The target was the flagellar assembly factor FliW, from Bacillales.

Target sequence: MNIETKYQGTINIHTENILTFSQGIPAFEDEKQFILLPFDEGTPFFVLQSIKSVNVAFIMMNPFEVVPNYEVKLPDATIEQLEIEKQEDVATFVVLTVKDPFEETTANLQGPIIINANKKKGKQLLLSDTDYQTKHQIFKQAAVTAKEGK

Starting minibinder sequence: DLVTVEVLDGGNIFKITAPESIYYLKLKRYKDYADIVEETGEGEVLFRWRYDRSKVSEKRLREKHENHLRAFMNLHAIGIIAKANQ

Structure prediction before any mutation:
């Protein structure tokens, strides 16, 4: 099927790759269907694009690229909701607020996006009792900790 | 365009010019590895990707370098637009 995207124009997607966010995302609770798009091959950047709404899209990255010790303990309810059966089912992302100048860009480490890639289900999880920030400056950490991309 | 690119050093360096900032996206080659590095105009490293040259061909290194360029150009433009809308 063809969809309109905020950053990547009109693209053709496989309907089997559509992710269900049964509760939507905070502030966007009526957006139930998204597609996960790489920004480009071999980079750590992704777009979570709403199927229905062209202007609803989130720039994301793998948090372990900038915070190697990043830790998410999934609540049992989340494991059940997303039908997670094993660790490799889980993909974790953090939403970026891209800034100018670019080096001021921040990540919401307190609200990761959790995706079960096999079941095509996702949610935004709000971490409680954590020192993680909603506006973590990703470039204050040396980029020398970044590893080979895929 | 909000962000422009100049190709330098025989294609090993992309100079990315934003309205108030300059960045470099460099492909650096060593004996056993190659690095793709994004730097500020002052030389501060923002990202570094290291590739094993025994596993990644020269052609694929160039392709990865160009893929990184597209991603970073778009991300820089997104930030500029977001700032202008505040």

Every structure and outcome here was computed from models of the interface, not measured.

## Trial 1: Asn74

We began with the binder edit p.Asn74Lys, which was predicted to improve binding. The asparagine, on the binder's helix, had rested against target Phe39. Lysine kept that contact and added a salt bridge to target Asp40, so complementary charge probably helped. The pose shifted too, and binder Tyr23 settled against target Phe102. This variant became the parent sequence.

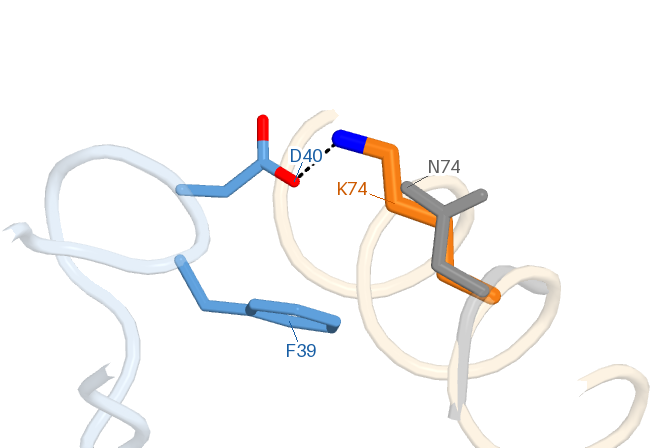
The p.Asn74Lys edit beside target Phe39 and Asp40, with the old side chain gray, the new one orange and target residues blue. Throughout, dashed lines are the polar contacts of just the one model drawn; a bond that most other predictions lack is treated as absent in the text.

## Trial 2: Tyr51

Next came p.Tyr51Glu, and its predicted effect was strongly negative. The tyrosine, on the binder's fifth strand, had only grazed target Gly42, yet with glutamate the binder could not be placed reliably. So faint a contact did not explain the loss. Tyrosine stayed.

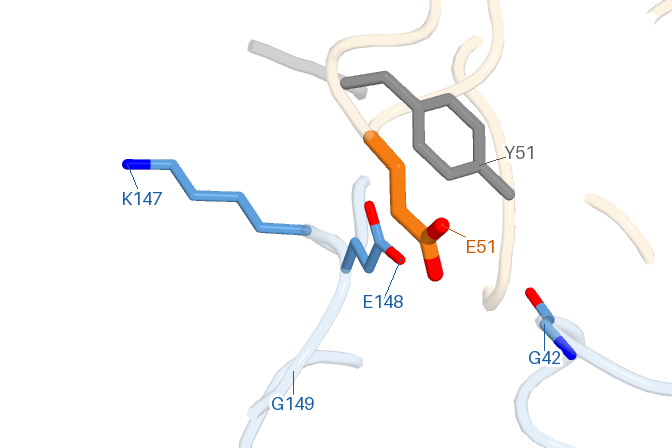
The p.Tyr51Glu variant laid onto the parent pose, near target Gly42, Lys147 and Glu148.

## Trial 3: Arg48

On the same strand, p.Arg48Ser was predicted to be tolerated. Arginine had brushed target Val144, while serine made backbone-to-backbone hydrogen bonds with target Val144 and Ala146. Such bonds need no particular side chain, and with no net gain the edit was left behind.

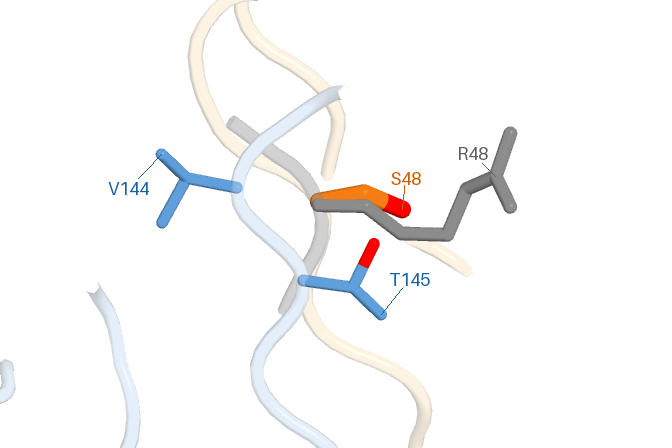
The p.Arg48Ser edit beside target Val144 and Thr145.

## Trial 4: Trp49

One residue along, p.Trp49Lys was computed to be favorable. Tryptophan had lain against target Pro44 and Lys147; lysine instead met target Glu65 in a salt bridge. Binder Ala71 also gained a backbone hydrogen bond to target Asp40. Pairing with an acidic loop residue apparently mattered more here than aromatic bulk, and Lys49 joined the parent sequence.

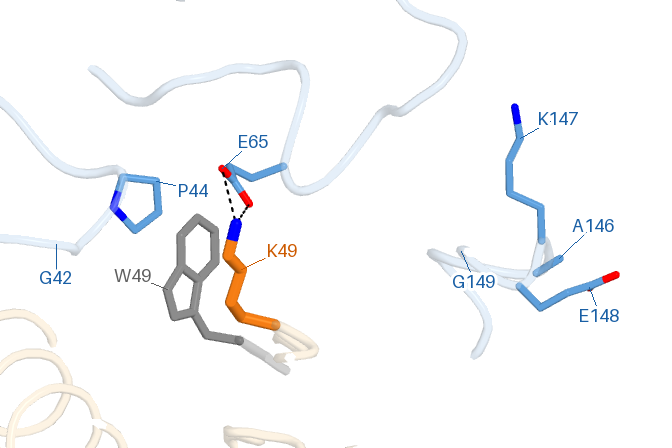
The p.Trp49Lys edit among target residues including Pro44, Glu65 and Lys147.

## Trial 5: Ile78

Back on the helix, p.Ile78Thr was predicted to impair binding severely. Isoleucine had nestled against target Tyr7, Ile59 and Val98, whereas threonine scarcely reached the first two and lost the third. Being smaller and more polar, it presumably covered this hydrophobic patch poorly. The edit was dropped.

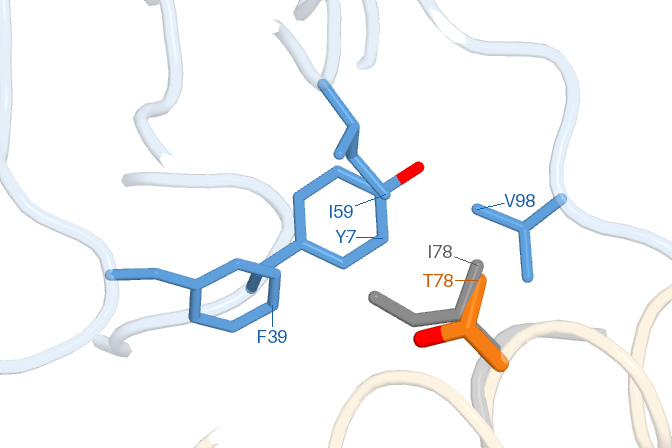
The p.Ile78Thr edit with target Tyr7, Phe39, Ile59 and Val98.

## Trial 6: Lys64

Earlier in the helix, p.Lys64Leu was predicted to be advantageous. Lysine had found no lasting partner, but leucine lay against target Gly42, where the lack of a side chain can allow a close approach to the backbone. Target Glu41 also gained a salt bridge from binder Arg60 and a hydrogen bond from binder Asn67. The helix may thus have sat better along this loop. Leu64 was carried forward.

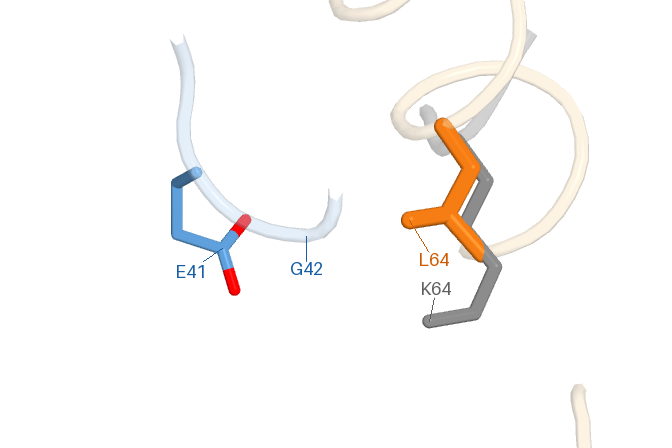
The p.Lys64Leu edit beside target Glu41 and Gly42.

## Trial 7: Leu75

The helix edit p.Leu75Arg was computed to be highly unfavorable. Consider the leucine's neighbors: target Phe39, Phe45 and Phe102. With arginine, no dependable binding arrangement emerged, most likely because burying a charge among these nonpolar rings was too costly. Leucine remained.

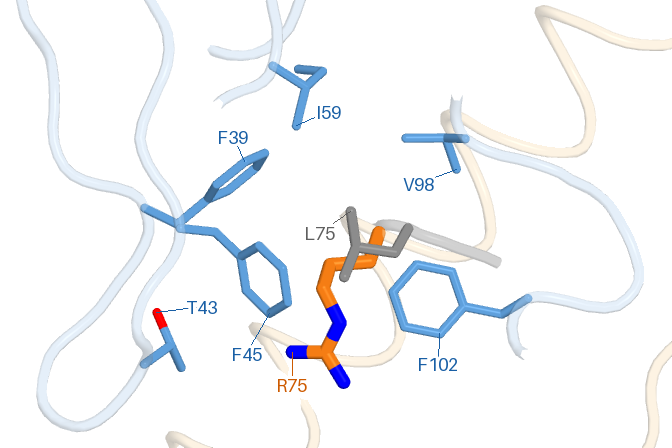
The p.Leu75Arg edit among target residues including Phe39, Phe45 and Phe102.

## Trial 8: Val45

In a binder loop, p.Val45Ala was predicted to be very damaging. Valine had made only glancing contact with target Phe139 and Ala143, yet alanine left the binder's placement uncertain. The contacts did not account for this, though valine may have supported the loop's shape. The edit was discarded.

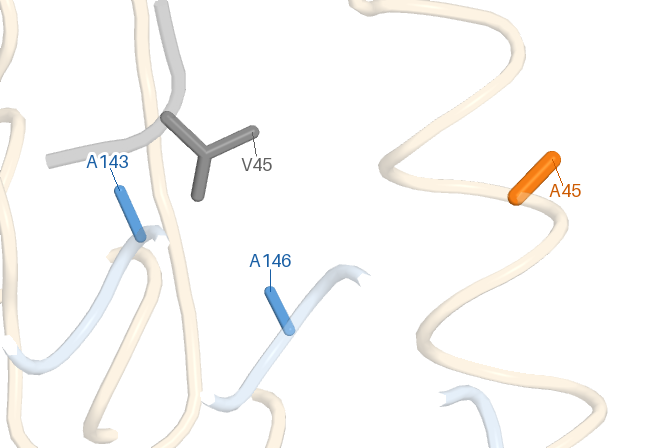
The p.Val45Ala variant overlaid on the parent pose, near target Ala143 and Ala146.

## Trial 9: Leu46

For p.Leu46Phe, on the fifth strand, the predicted effect was negative. Leucine had touched target Glu103 and Phe139, and phenylalanine kept only the latter. Although some contacts appeared elsewhere, binder Tyr23 lost its hydrogen bonds to target Glu103 and the backbone of target Phe102. The larger ring seemed to disturb the local fit, and it was not kept.

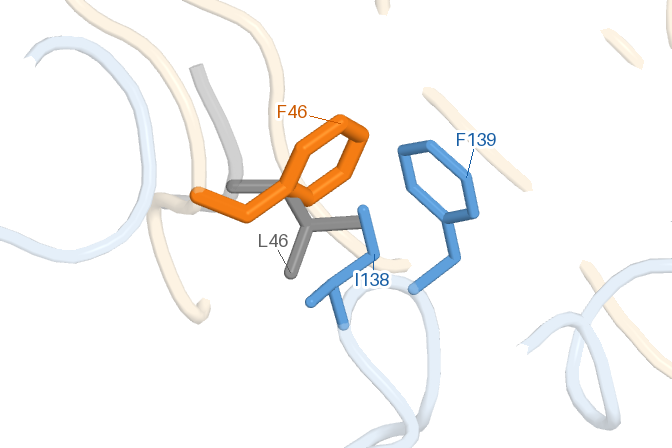
The p.Leu46Phe edit near target Ile138 and Phe139, with the old binder laid onto the new pose.

## Trial 10: His76

Returning to the helix, p.His76Met was computed to be neutral. Both side chains leaned on target Phe102, suggesting that a flexible nonpolar chain could cover that ring about as well as histidine. The parent sequence stood.

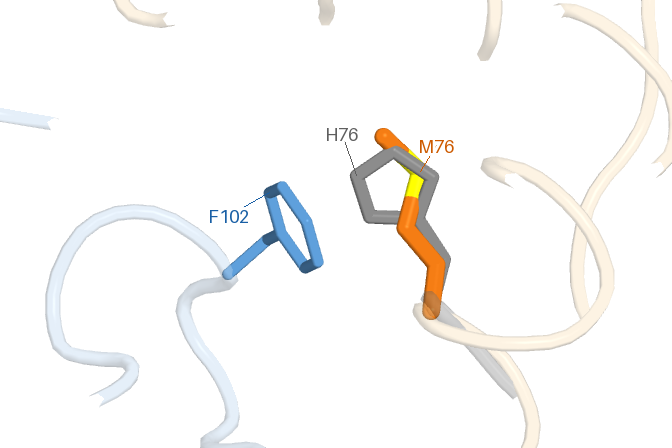
The p.His76Met edit beside target Phe102.

## Trial 11: Glu38

On the fourth strand, p.Glu38Leu left predicted binding essentially unchanged. Leucine made fuller contact with target Phe102 than glutamate had, but binder Ile78 lost touch with target Val98. Perhaps these changes offset each other. The edit was not adopted.

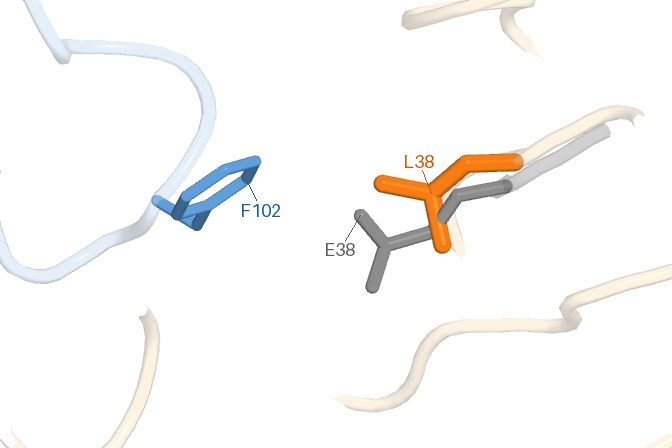
The p.Glu38Leu edit next to target Phe102.

## Trial 12: Pro19

The loop edit p.Pro19Ala was predicted to be tolerated. Proline had no persistent contact with the target, and alanine merely skimmed target Asp100. Neither appeared to contribute much to the interface, and proline stayed.

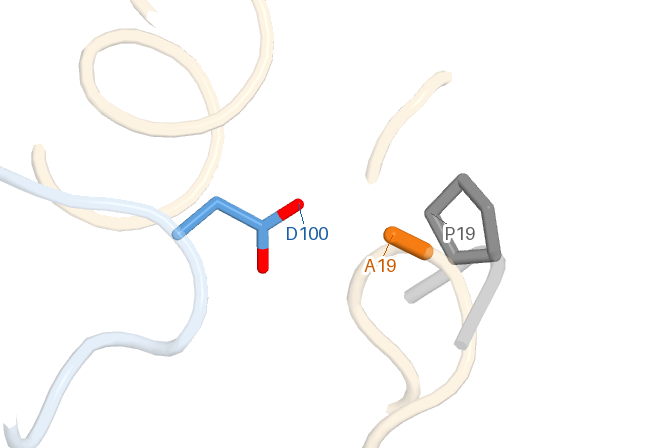
The p.Pro19Ala edit near target Asp100.

## Trial 13: Arg50

With p.Arg50Gly, the predicted effect was negligible. Neither residue engaged the target consistently from this spot on the fifth strand, which probably explained why a whole side chain was dispensable. The parent sequence kept arginine.

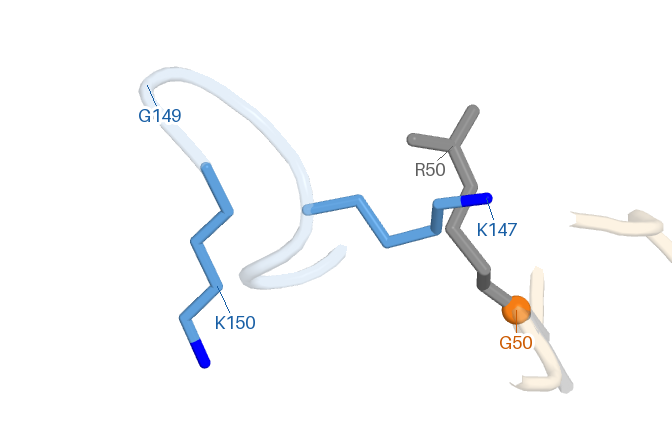
The p.Arg50Gly edit with target Lys147, Gly149 and Lys150.

## Trial 14: Ile80

Late in the helix, p.Ile80Val was computed to make little difference. Valine rested on target Asp100 as isoleucine had, so the shorter branched side chain seemed sufficient. Binder Arg48 gained a hydrogen bond to the backbone of target Ala146, without overall benefit. Isoleucine was retained.

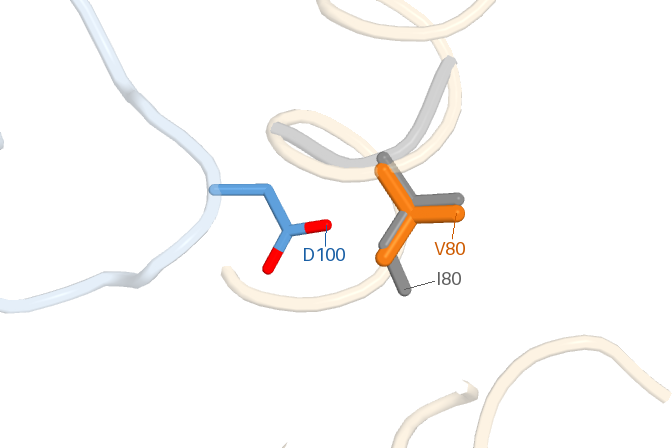
The p.Ile80Val edit beside target Asp100.

## Trial 15: Gly79

Next door, p.Gly79Tyr was predicted to impair binding greatly. Glycine had lightly touched target Val98, Lys99 and Asp100; tyrosine pressed against them and formed a hydrogen bond with the aspartate. But notice the cost: binder Ile80 lost target Asp100, and binder Tyr23 lost its hydrogen bond to the backbone of target Phe102. Glycine had probably left room for this target loop, which tyrosine then crowded. The edit was rejected.

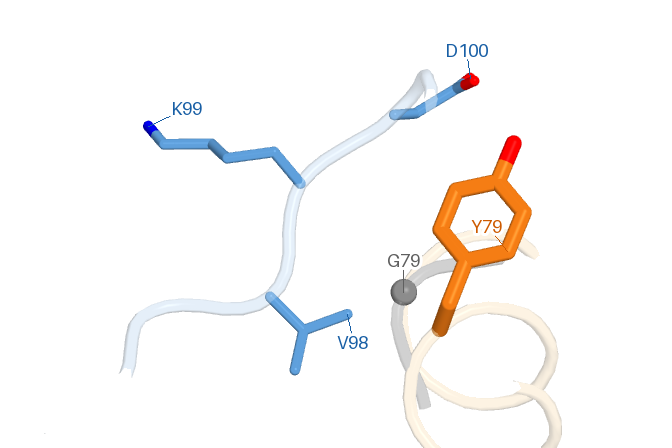
The p.Gly79Tyr edit with target Val98, Lys99 and Asp100.

## Trial 16: Leu46

The strand edit p.Leu46Asp was computed to be strongly unfavorable. Leucine had fitted against target Glu103 and Phe139, whereas aspartate gave no trustworthy pose. Plausibly, it both removed nonpolar contact with the ring and repelled the glutamate. Leucine stayed, having outranked both a bulkier and an acidic replacement.

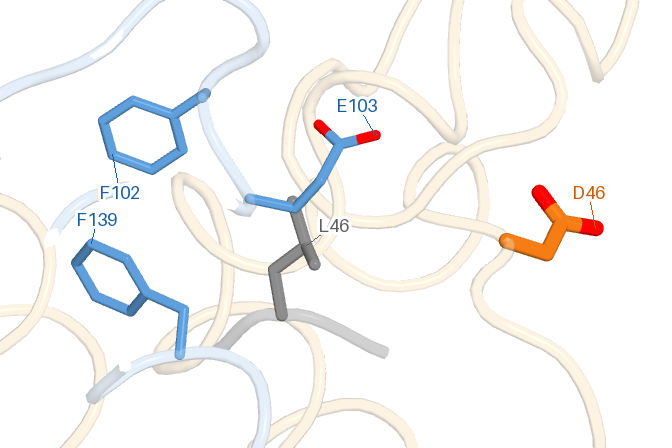
The p.Leu46Asp variant laid onto the parent pose, near target Phe102, Glu103 and Phe139.

## Trial 17: Lys49

The predicted effect of p.Lys49Arg was neutral. Arginine preserved lysine's salt bridge to target Glu65, while touching target Pro44 and hydrogen bonding to the backbone of target Gly42. Those additions brought no clear advantage, suggesting that the shared positive charge was what counted. Lysine remained.

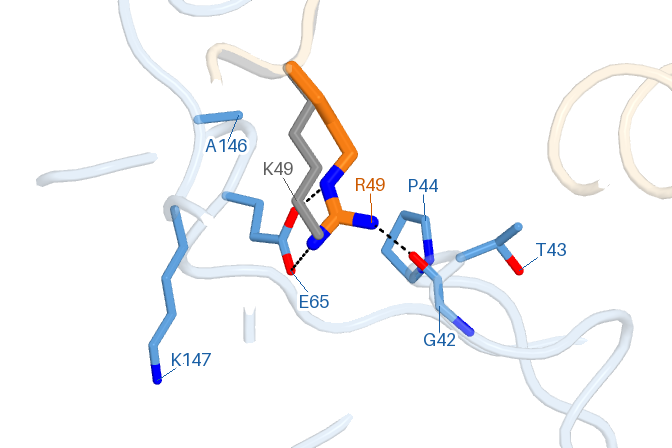
The p.Lys49Arg edit among target residues including Gly42, Pro44 and Glu65.

## What the predictions favored

The best design of the series carried p.Trp49Lys, p.Lys64Leu and p.Asn74Lys. It was predicted to bind far better than the starting sequence, through a confidently modelled interface.

Final sequence: DLVTVEVLDGGNIFKITAPESIYYLKLKRYKDYADIVEETGEGEVLFRKRYDRSKVSEKRLRELHENHLRAFMKLHAIGIIAKANQ

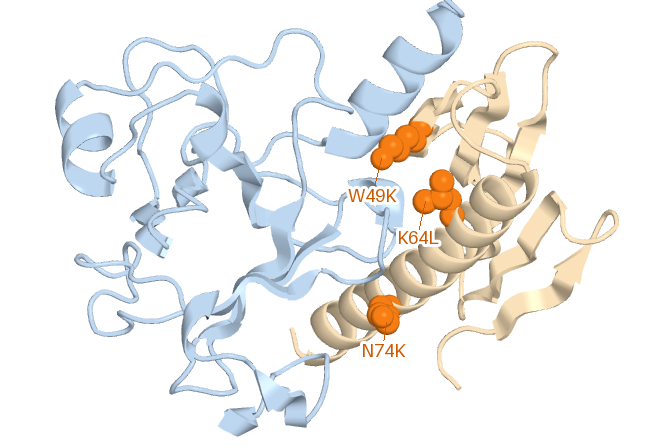
The whole final complex, with the target pale blue, the binder pale orange and side chains that differ from the start as orange spheres.

So what did FliW want from a binder? The predictions favored a helix with a hydrophobic face: binder Phe72 and Leu75 against target Phe45 and Phe102, and binder Ile78 against target Tyr7, Phe39 and Val98. Leucine also suited binder position 46, beside target Phe139, and position 64, over target Gly42.

Around that core, they favored positive charges facing acidic loops: binder Arg70 and Lys74 at target Asp40, binder Arg60 at target Glu41, and lysine or arginine at binder position 49 for target Glu65. Binder Tyr23 supplied hydrogen bonds to target Phe102 and Glu103. Binder positions 19, 38, 48, 50, 76 and 80 each tolerated the one replacement tried.

Within the binder, the predictions argued against arginine at 75, a smaller polar residue at 78, bulk in place of Gly79, and an aromatic or acidic side chain at 46. They also favored keeping Val45 and Tyr51, even though both touched the target only lightly.